Side-chain choices in a nanobody against a bacterial phosphoribosyltransferase

How does a binder hold a surface where oily side chains, charges and exposed backbone lie side by side? It has to cover the nonpolar parts without leaving the polar groups short of partners. That was the problem posed by a site on a phosphoribosyltransferase from Alphaproteobacteria, built from short helical stretches and nearby strands and loops.

The target sequence was: MADQPRFRRIDSTNIGDHYHLTPDDVCYFLFEYTAQKKYDYSATNNLISNLKKKPGSSSFAELRYKAGAIQKCAEYISSAVNRDNLLAWTIVPIPPSKQKSDPAYDDRLLRVCKLISAPAPLDIRELVIQAQSTVAAHEAAAGQRPTVDELLAIYSIDEPIAQPPPKSILLIDDVLTAGTHYRAIHTVLSRRFPGVPIHAMFIARRVFPPDAATTGFPVSL

The starting nanobody was: EVQLLESGGGEVQPGGSLRLSCAASGFTLSTPILSWYRQAPGKQREWVSTIFHNGLIYYAESVKGRFTISRDNAKNTLYLQMSSLRAEDTAVYYCAKGDFSFLLRTDDPLELLYWGQGTLVTVKP

Predicted complex (target, then binder):
């Protein structure tokens, strides 16, 4: 894994794995996370595994690795951006799936944002909040992922912190998969702030192993 | 296609004033990062001022307090109001546009900019 990685854009050569994105979306990524492989498959898989350690159910040692992963992600982003120009952006972490009162609440992306190096304080705002109501997701039972429409039903804007209005928005997220959360959040923000450019930066994009197409049928849950 | 056309250059006495204009086409001024640069004979091109899409404005120390960058989105025009001009301000002045990809680190940030043709400002000795 490079010490000073560069962001690459999702474009026509790689967008097919991220089916909620369109060519008009401006999404960047640093690394490639390999699905269907364990944490030790690659340095990226290890980084993402540590970043996603659950706060309410992980050991003290695991949470120390999580803290290190948060620091490394902030360092990678800091080395990959023009930090002076970052001052012009409103930085919005993708909201966590759990409420703050939940023992599984995970503020990892907010913590990454706060550690990004800049010459002056960054404009970091948790503009999109998830209501606790997830009726469609809970009713759908285990293994069913939320749709864009289901996320739109539970996402709202934190209006007290919407002032001053952002002039450009940079979303921060850990892994781009199908792009469901990105699409939902982009839609909410576009409706609230019409005409405001929205870009996204991901620590990694999800890729599949080279042999995934030849291993038989995937497990669908 | 991005096009930038500077105008307003000319000869001026020390202490005088000039207003440079940069007519833009192929994009709207509300989205890009816009800058003025200048290049004196035999010297490297140097940054003068930047206006970000969120309204933040920065100046090089050598021009702070004397130059004012602004934009008029309705006319799609970037301006540089120069006052208290000095001989060392003599240069070709360039308007430059950075896309949002300019947010990304690069080893040669000047290569990522779209440039105008320049307008000459001469401050008489």
């Amino acid at each position: 894994m490079a010490d000073q990685p560069r962001f690459r854009r999702i474009d026509s050569t790689n967008i097919g794995d991220h089916y909620h994105l369109t060519p008009d979306d401006v999404c960047y990524f640093l690394f490639e996370y390999t699905a269907q492989k364990k944490y030790d498959y690659s340095a990226t898989n290890n980084l993402i595994s540590n970043l996603k350690k659950k706060p309410g159910s992980s050991s003290f040692a695991e949470l120390r690795y999580k803290a290190g992963a948060i620091q490394k992600c902030a360092e990678y982003i800091s080395s990959a951006v023009n930090r002076d120009n970052l001052l012009a952006w409103t930085i919005v972490p993708i909201p966590p799936s759990k409420q703050k009162s939940d023992p599984a609440y995970d503020d990892r992306l907010l913590r990454v944002c706060k550690l990004i190096s800049a010459p002056a304080p960054l404009d970091i705002r948790e503009l999109v909040i998830q209501a606790q109501s997830t009726v469609a997701a809970h009713e759908a039972a285990a293994g069913q992922r939320p749709t864009v429409d289901e996320l739109l039903a539970i996402y709202s804007i934190d209006e007290p912190i919407a002032q001053p209005p952002p002039k450009s928005i940079l979303l921060i997220d850990d892994v781009l998969t199908a792009g469901t959360h990105y699409r939902a959040i982009h839609t909410v923000l576009s409706r609230r702030f019409p005409g405001v450019p929205i870009h996204a930066m991901f620590i990694a994009r999800r890729v599949f192993p080279p042999d995934a197409a030849t291993t038989g049928f995937p497990v669908s849950l | 296609e991005v096009q930038l056309l500077e105008s307003g250059g000319g000869e001026v006495q020390p202490g005088g004033s000039l207003r440079l204009s940069c007519a833009a086409s192929g994009f709207t001024l509300s989205t890009p990062i816009l800058s003025w640069y200048r290049q004196a004979p035999g010297k490297q091109r140097e940054w003068v001022s930047t206006i970000f899409h969120n309204g933040l404005i920065y100046y090089a120390e050598s021009v702070k307090g004397r130059f004012t960058i602004s934009r008029d989105n309705a006319k799609n025009t970037l301006y540089l109001q120069m006052s208290s001009l000095r001989a060392e301000d003599t240069a070709v002045y360039y308007c430059a546009k950075g896309d949002f990809s300019f947010l990304l680190r690069t080893d040669d940030p000047l290569e990522l900019l779209y440039w105008g043709q320049g307008t000459l400002v001469t401050v008489k000795p």

Numbering runs sequentially along each chain, not by an antibody convention. All structures and binding effects here were model predictions, and experiments might show otherwise. A script chose the mutations, applying each to the best design so far.

The first design carried p.Asn54Asp in the binder's CDR2 loop. The asparagine had hydrogen-bonded to the backbone of target Ala88 and rested against that residue and Lys167. With this mutation, predicted binding was impaired relative to the start, which was kept. No reliable pose emerged, but burying a charge near backbone carbonyls may have been costly, even with a lysine nearby.

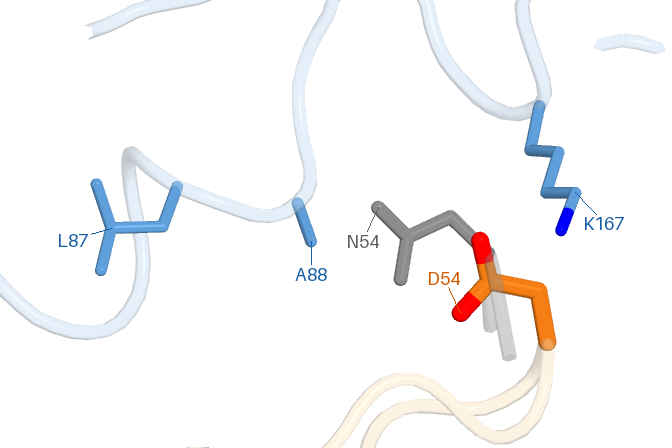
The p.Asn54Asp site, with the old side chain gray, the new one orange, and target Leu87, Ala88 and Lys167 blue. Each close-up shows one of several predicted models, with close polar atoms joined by dashes; the discussion ignores those that don't recur across predictions.

In CDR3, p.Phe100His replaced a ring that lay against target Trp89, Pro197 and His199. The prediction classed it as affinity-reducing, and it was dropped. Its contacts were uncertain, though a more polar ring perhaps suited that largely nonpolar patch less well.

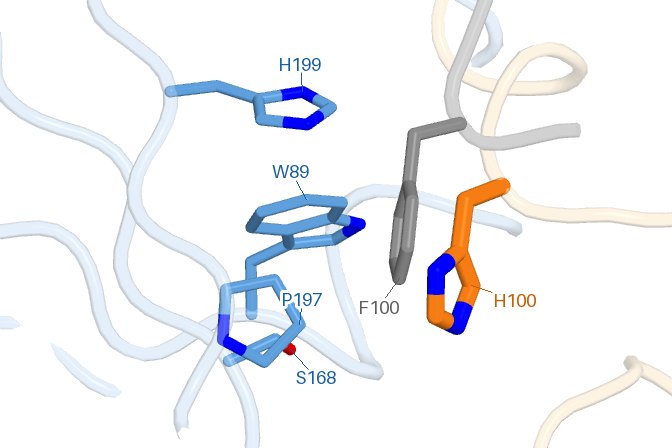
The p.Phe100His site with target Trp89, Ser168, Pro197 and His199.

Back in CDR2, p.Phe52Tyr added a hydroxyl to a ring touching target Asn85 and Ala88. Our model suggested that it greatly enhanced recognition of the target, and this became the best design so far. The tyrosine lay against target Asp84, Leu87 and Ala88 and hydrogen-bonded to the Asp84 backbone. The hydroxyl probably anchored the ring to the helix.

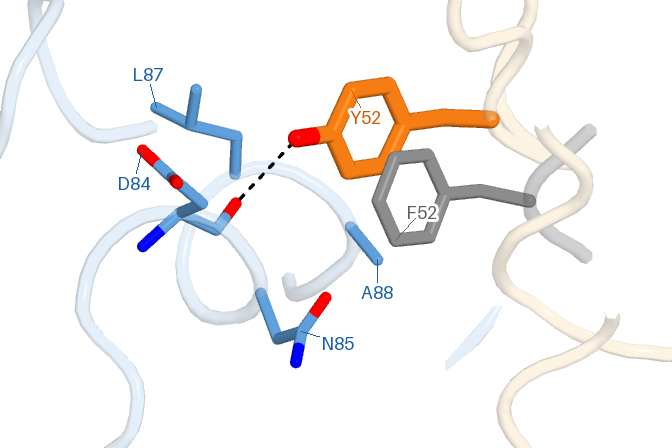
The p.Phe52Tyr site with target Asp84, Asn85, Leu87 and Ala88.

On that background, p.Ile33His changed a CDR1 residue that leaned on target Asn85. With it in place, the binder was predicted to fall far short of the best design so far, so isoleucine stayed. The complex could not be placed reliably, but a flat, polar ring may have fitted poorly where a branched hydrocarbon had sat.

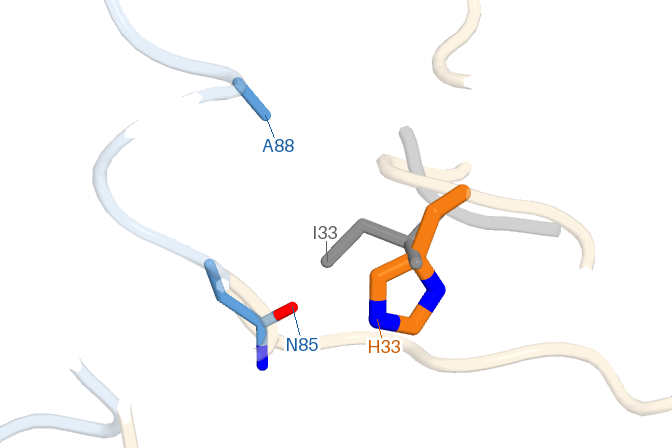
The p.Ile33His variant overlaid on the earlier pose, with target Asn85 and Ala88.

Next, p.Leu104Phe altered a CDR3 leucine nestled against target Phe7 and Tyr28. In the model, it seemed to disfavor complex formation strongly, and it was set aside. There were no dependable contacts to inspect. Aromatic neighbors do not guarantee room for another ring, and this one may have been too bulky.

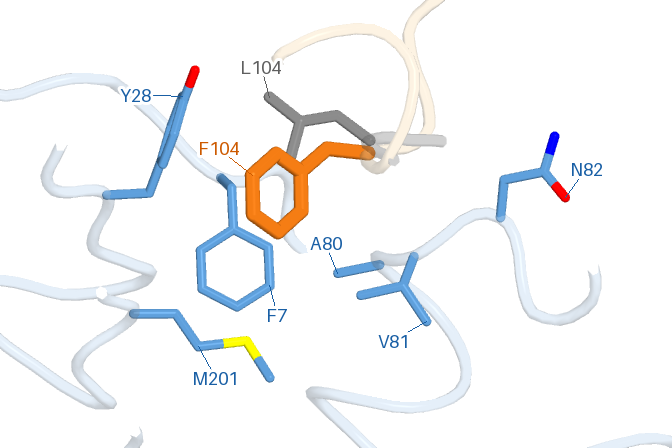
The p.Leu104Phe site with target residues including Phe7, Tyr28 and Met201.

The mutation p.Asn54Tyr returned to the CDR2 asparagine, which now hydrogen-bonded to the backbone of target Leu87 and touched Lys167. For this variant, the computed strength of binding shrank sharply, and asparagine remained. The pose was unresolved, though crowding by the much larger ring was a plausible cause.

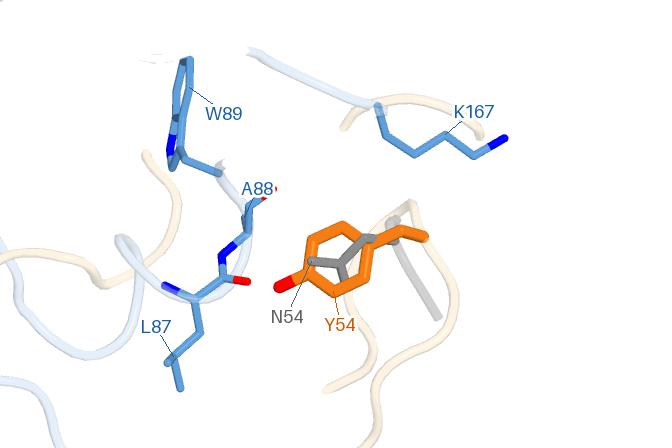
The p.Asn54Tyr variant overlaid on the earlier pose, with target Leu87, Ala88, Trp89 and Lys167.

In CDR3, p.Leu103Asn replaced a leucine that sat among target Leu86, Trp89, Leu170 and Met201, its backbone bonded to that of target Asn82. Carrying it, the binder was severely impaired in predicted binding, and leucine was retained. No trustworthy pose resulted. Although similar in size, an amide would presumably shed water there and find little to bond with.

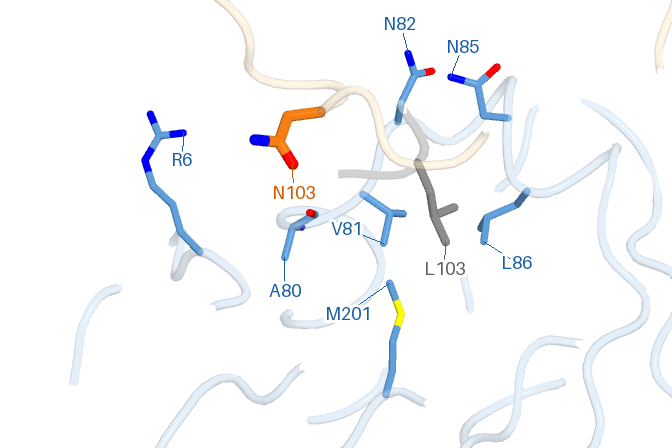
The p.Leu103Asn variant overlaid on the earlier pose, with target residues including Asn82, Leu86 and Met201.

Next door, p.Leu104Thr changed the leucine that met target Phe7 and Tyr28. It was predicted to be strongly affinity-reducing and was not kept. The geometry was again uncertain, but threonine was probably too short and polar. Together with the phenylalanine result, this suggested a need for leucine's particular size and shape.

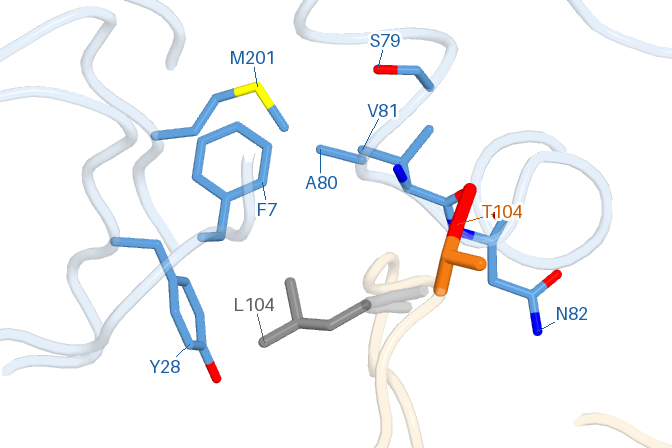
The p.Leu104Thr site with target residues including Phe7, Tyr28 and Met201.

Also in CDR3, p.Phe102Asp replaced a residue that rested on target Asn85 and hydrogen-bonded to it through the binder's backbone. Our model suggested that it enhanced recognition, and it was carried forward alongside Tyr52. The aspartate's backbone kept that bond and also reached target Asn82. The ring was apparently dispensable, and aspartate may have helped the loop present its backbone.

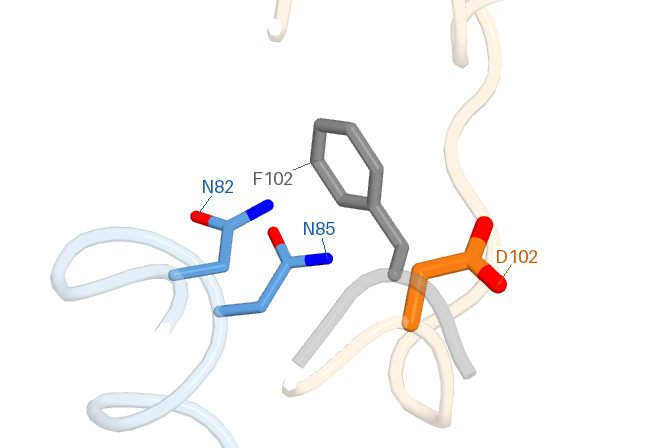
The p.Phe102Asp site with target Asn82 and Asn85.

Then came p.His53Asn in CDR2, where histidine touched target Ala88 and Lys167 and hydrogen-bonded to Ser168. With it in place, the binder was expected to underperform the best design so far by a wide margin, so histidine stayed. Asparagine only grazed those residues. Hydrogen bonds from binder Asn54 to the target Ala88 backbone, and from the binder Asp102 backbone to target Asn82, also disappeared, suggesting that the shorter side chain loosened the wider interface.

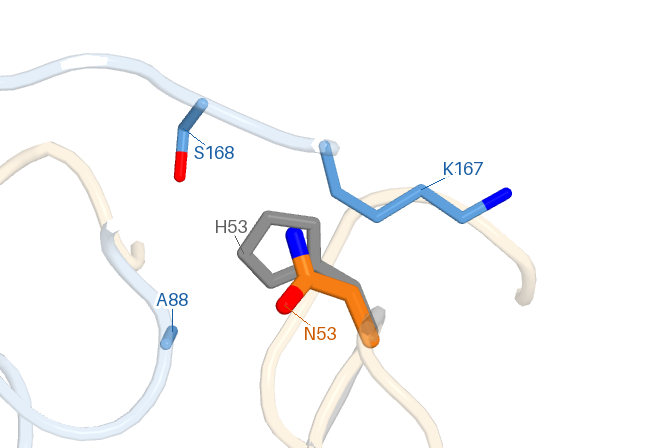
The p.His53Asn site with target Ala88, Lys167 and Ser168.

The mutation p.Asp107Gly removed a CDR3 side chain that had formed a salt bridge with target Arg6 at the start but now only brushed it. In the prediction, it seemed to disfavor complex formation greatly, and it was discarded. Glycine made no lasting contact, and binder Arg105 lost its hydrogen bond to the backbone of target Gln4. These contacts hardly explained so large an effect, though lost charge attraction or a floppier loop might have contributed.

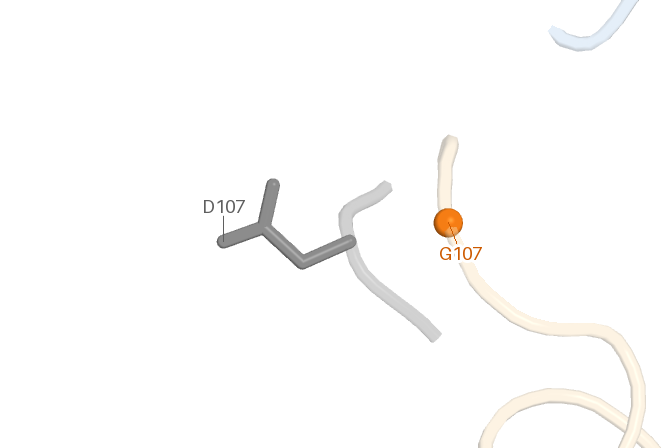
The p.Asp107Gly site, with the earlier binder overlaid on the new pose and no target residue near enough to draw.

In CDR2, p.Tyr52Ala removed the ring that covered target Asp84, Leu87 and Ala88, along with its means of bonding to the Asp84 backbone. The modelled strength of binding shrank greatly, and tyrosine was kept. No convincing pose was found, but a methyl group presumably could not reach across that stretch of helix.

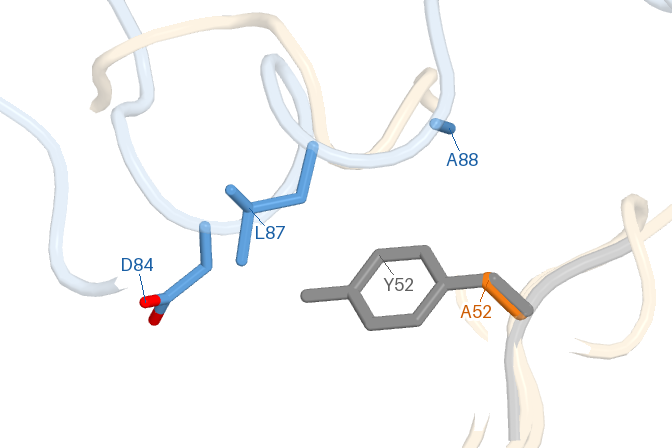
The p.Tyr52Ala variant overlaid on the earlier pose, with target Asp84, Leu87 and Ala88.

With p.Phe100Pro we came back to the CDR3 phenylalanine, which now touched target Trp89, Ser168 and Pro197 and hydrogen-bonded to Trp89 through its backbone. Carrying proline, the binder was improved in predicted binding and became the best design so far. The backbone bond survived, while the ring's contacts vanished, as did the packing of binder Asn54 against target Ala88. The contacts did not explain the gain. Proline may have stiffened the loop in a useful shape, which histidine could not do.

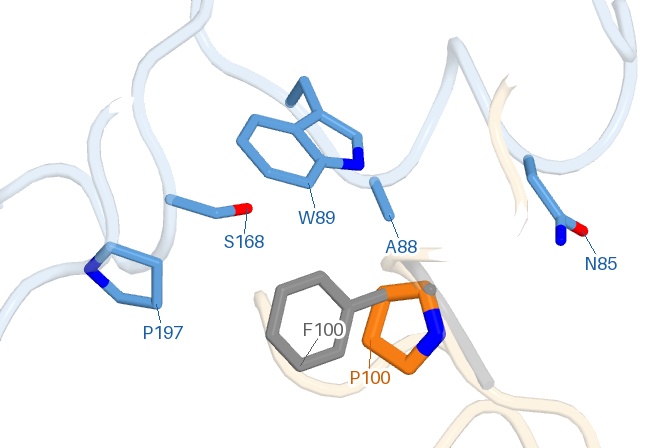
The p.Phe100Pro site with target residues including Trp89, Ser168 and Pro197.

In CDR2, p.Tyr58Leu replaced a ring lying against target Leu87 and Ala120. The model classed it as affinity-enhancing, and it was carried forward. Leucine kept the Ala120 contact, while binder Leu56 regained its contact with target Leu87. The smaller side chain perhaps let its neighbor settle against the helix.

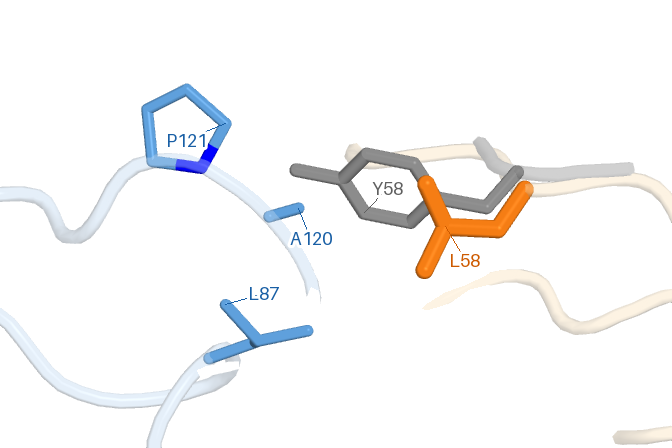
The p.Tyr58Leu site with target Leu87, Ala120 and Pro121.

In the same loop, p.Asn54Thr changed the asparagine that bonded to the backbone of target Leu87 and touched Lys167. Our model suggested that recognition was essentially unaffected, so asparagine stayed. Threonine kept the Lys167 contact without that bond, and binder His53 lost its hydrogen bond to target Ser168. Given the aspartate and tyrosine results, being small and neutral may have mattered more here than any particular bond.

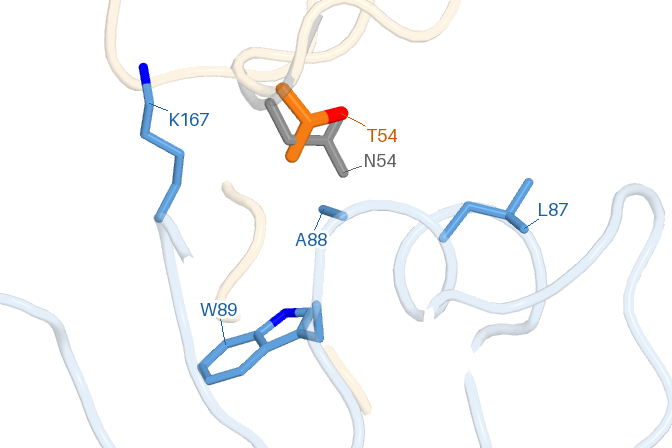
The p.Asn54Thr site with target Leu87, Ala88, Trp89 and Lys167.

The best design overall carried p.Phe52Tyr/p.Tyr58Leu/p.Phe100Pro/p.Phe102Asp. It ranked far above the start in predicted binding, and its interface was modelled with confidence.

Its sequence was: EVQLLESGGGEVQPGGSLRLSCAASGFTLSTPILSWYRQAPGKQREWVSTIYHNGLILYAESVKGRFTISRDNAKNTLYLQMSSLRAEDTAVYYCAKGDPSDLLRTDDPLELLYWGQGTLVTVKP

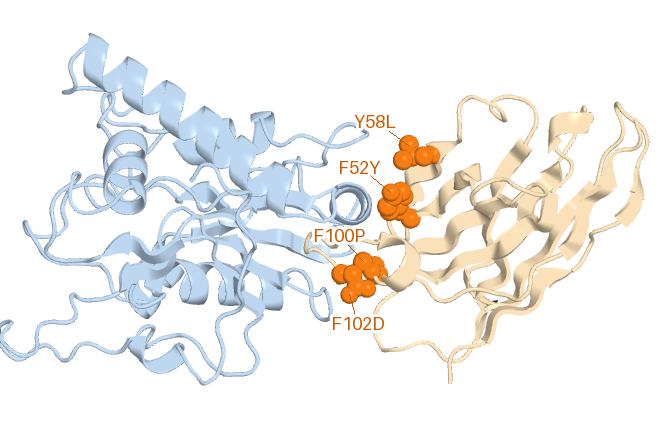
The whole final complex, with the target pale blue, the binder pale orange, and side chains that differ from the start as orange spheres.

So what did this target want from a binder? In CDR3, the predictions favored leucine at 103, against target Leu86, Trp89 and Met201, and at 104, against target Phe7 and Tyr28. They preferred proline at 100 and aspartate at 102 to phenylalanine, with the binder's backbone supplying the hydrogen bonds, and they favored keeping Asp107, whose salt bridge to target Arg6 reappeared in the final model. Binder Arg105 bonded extensively to target backbone, but it was never varied.

Along the target's helix, the predictions favored tyrosine at binder position 52, for both packing and a hydrogen bond, supported by isoleucine at 33, histidine at 53, a small neutral residue at 54 and leucine at 58. They argued against polar replacements at 33, 103 and 104, histidine at 100, larger rings at 54 and 104, a negative charge at 54, and shorter side chains at 52, 53 and 107.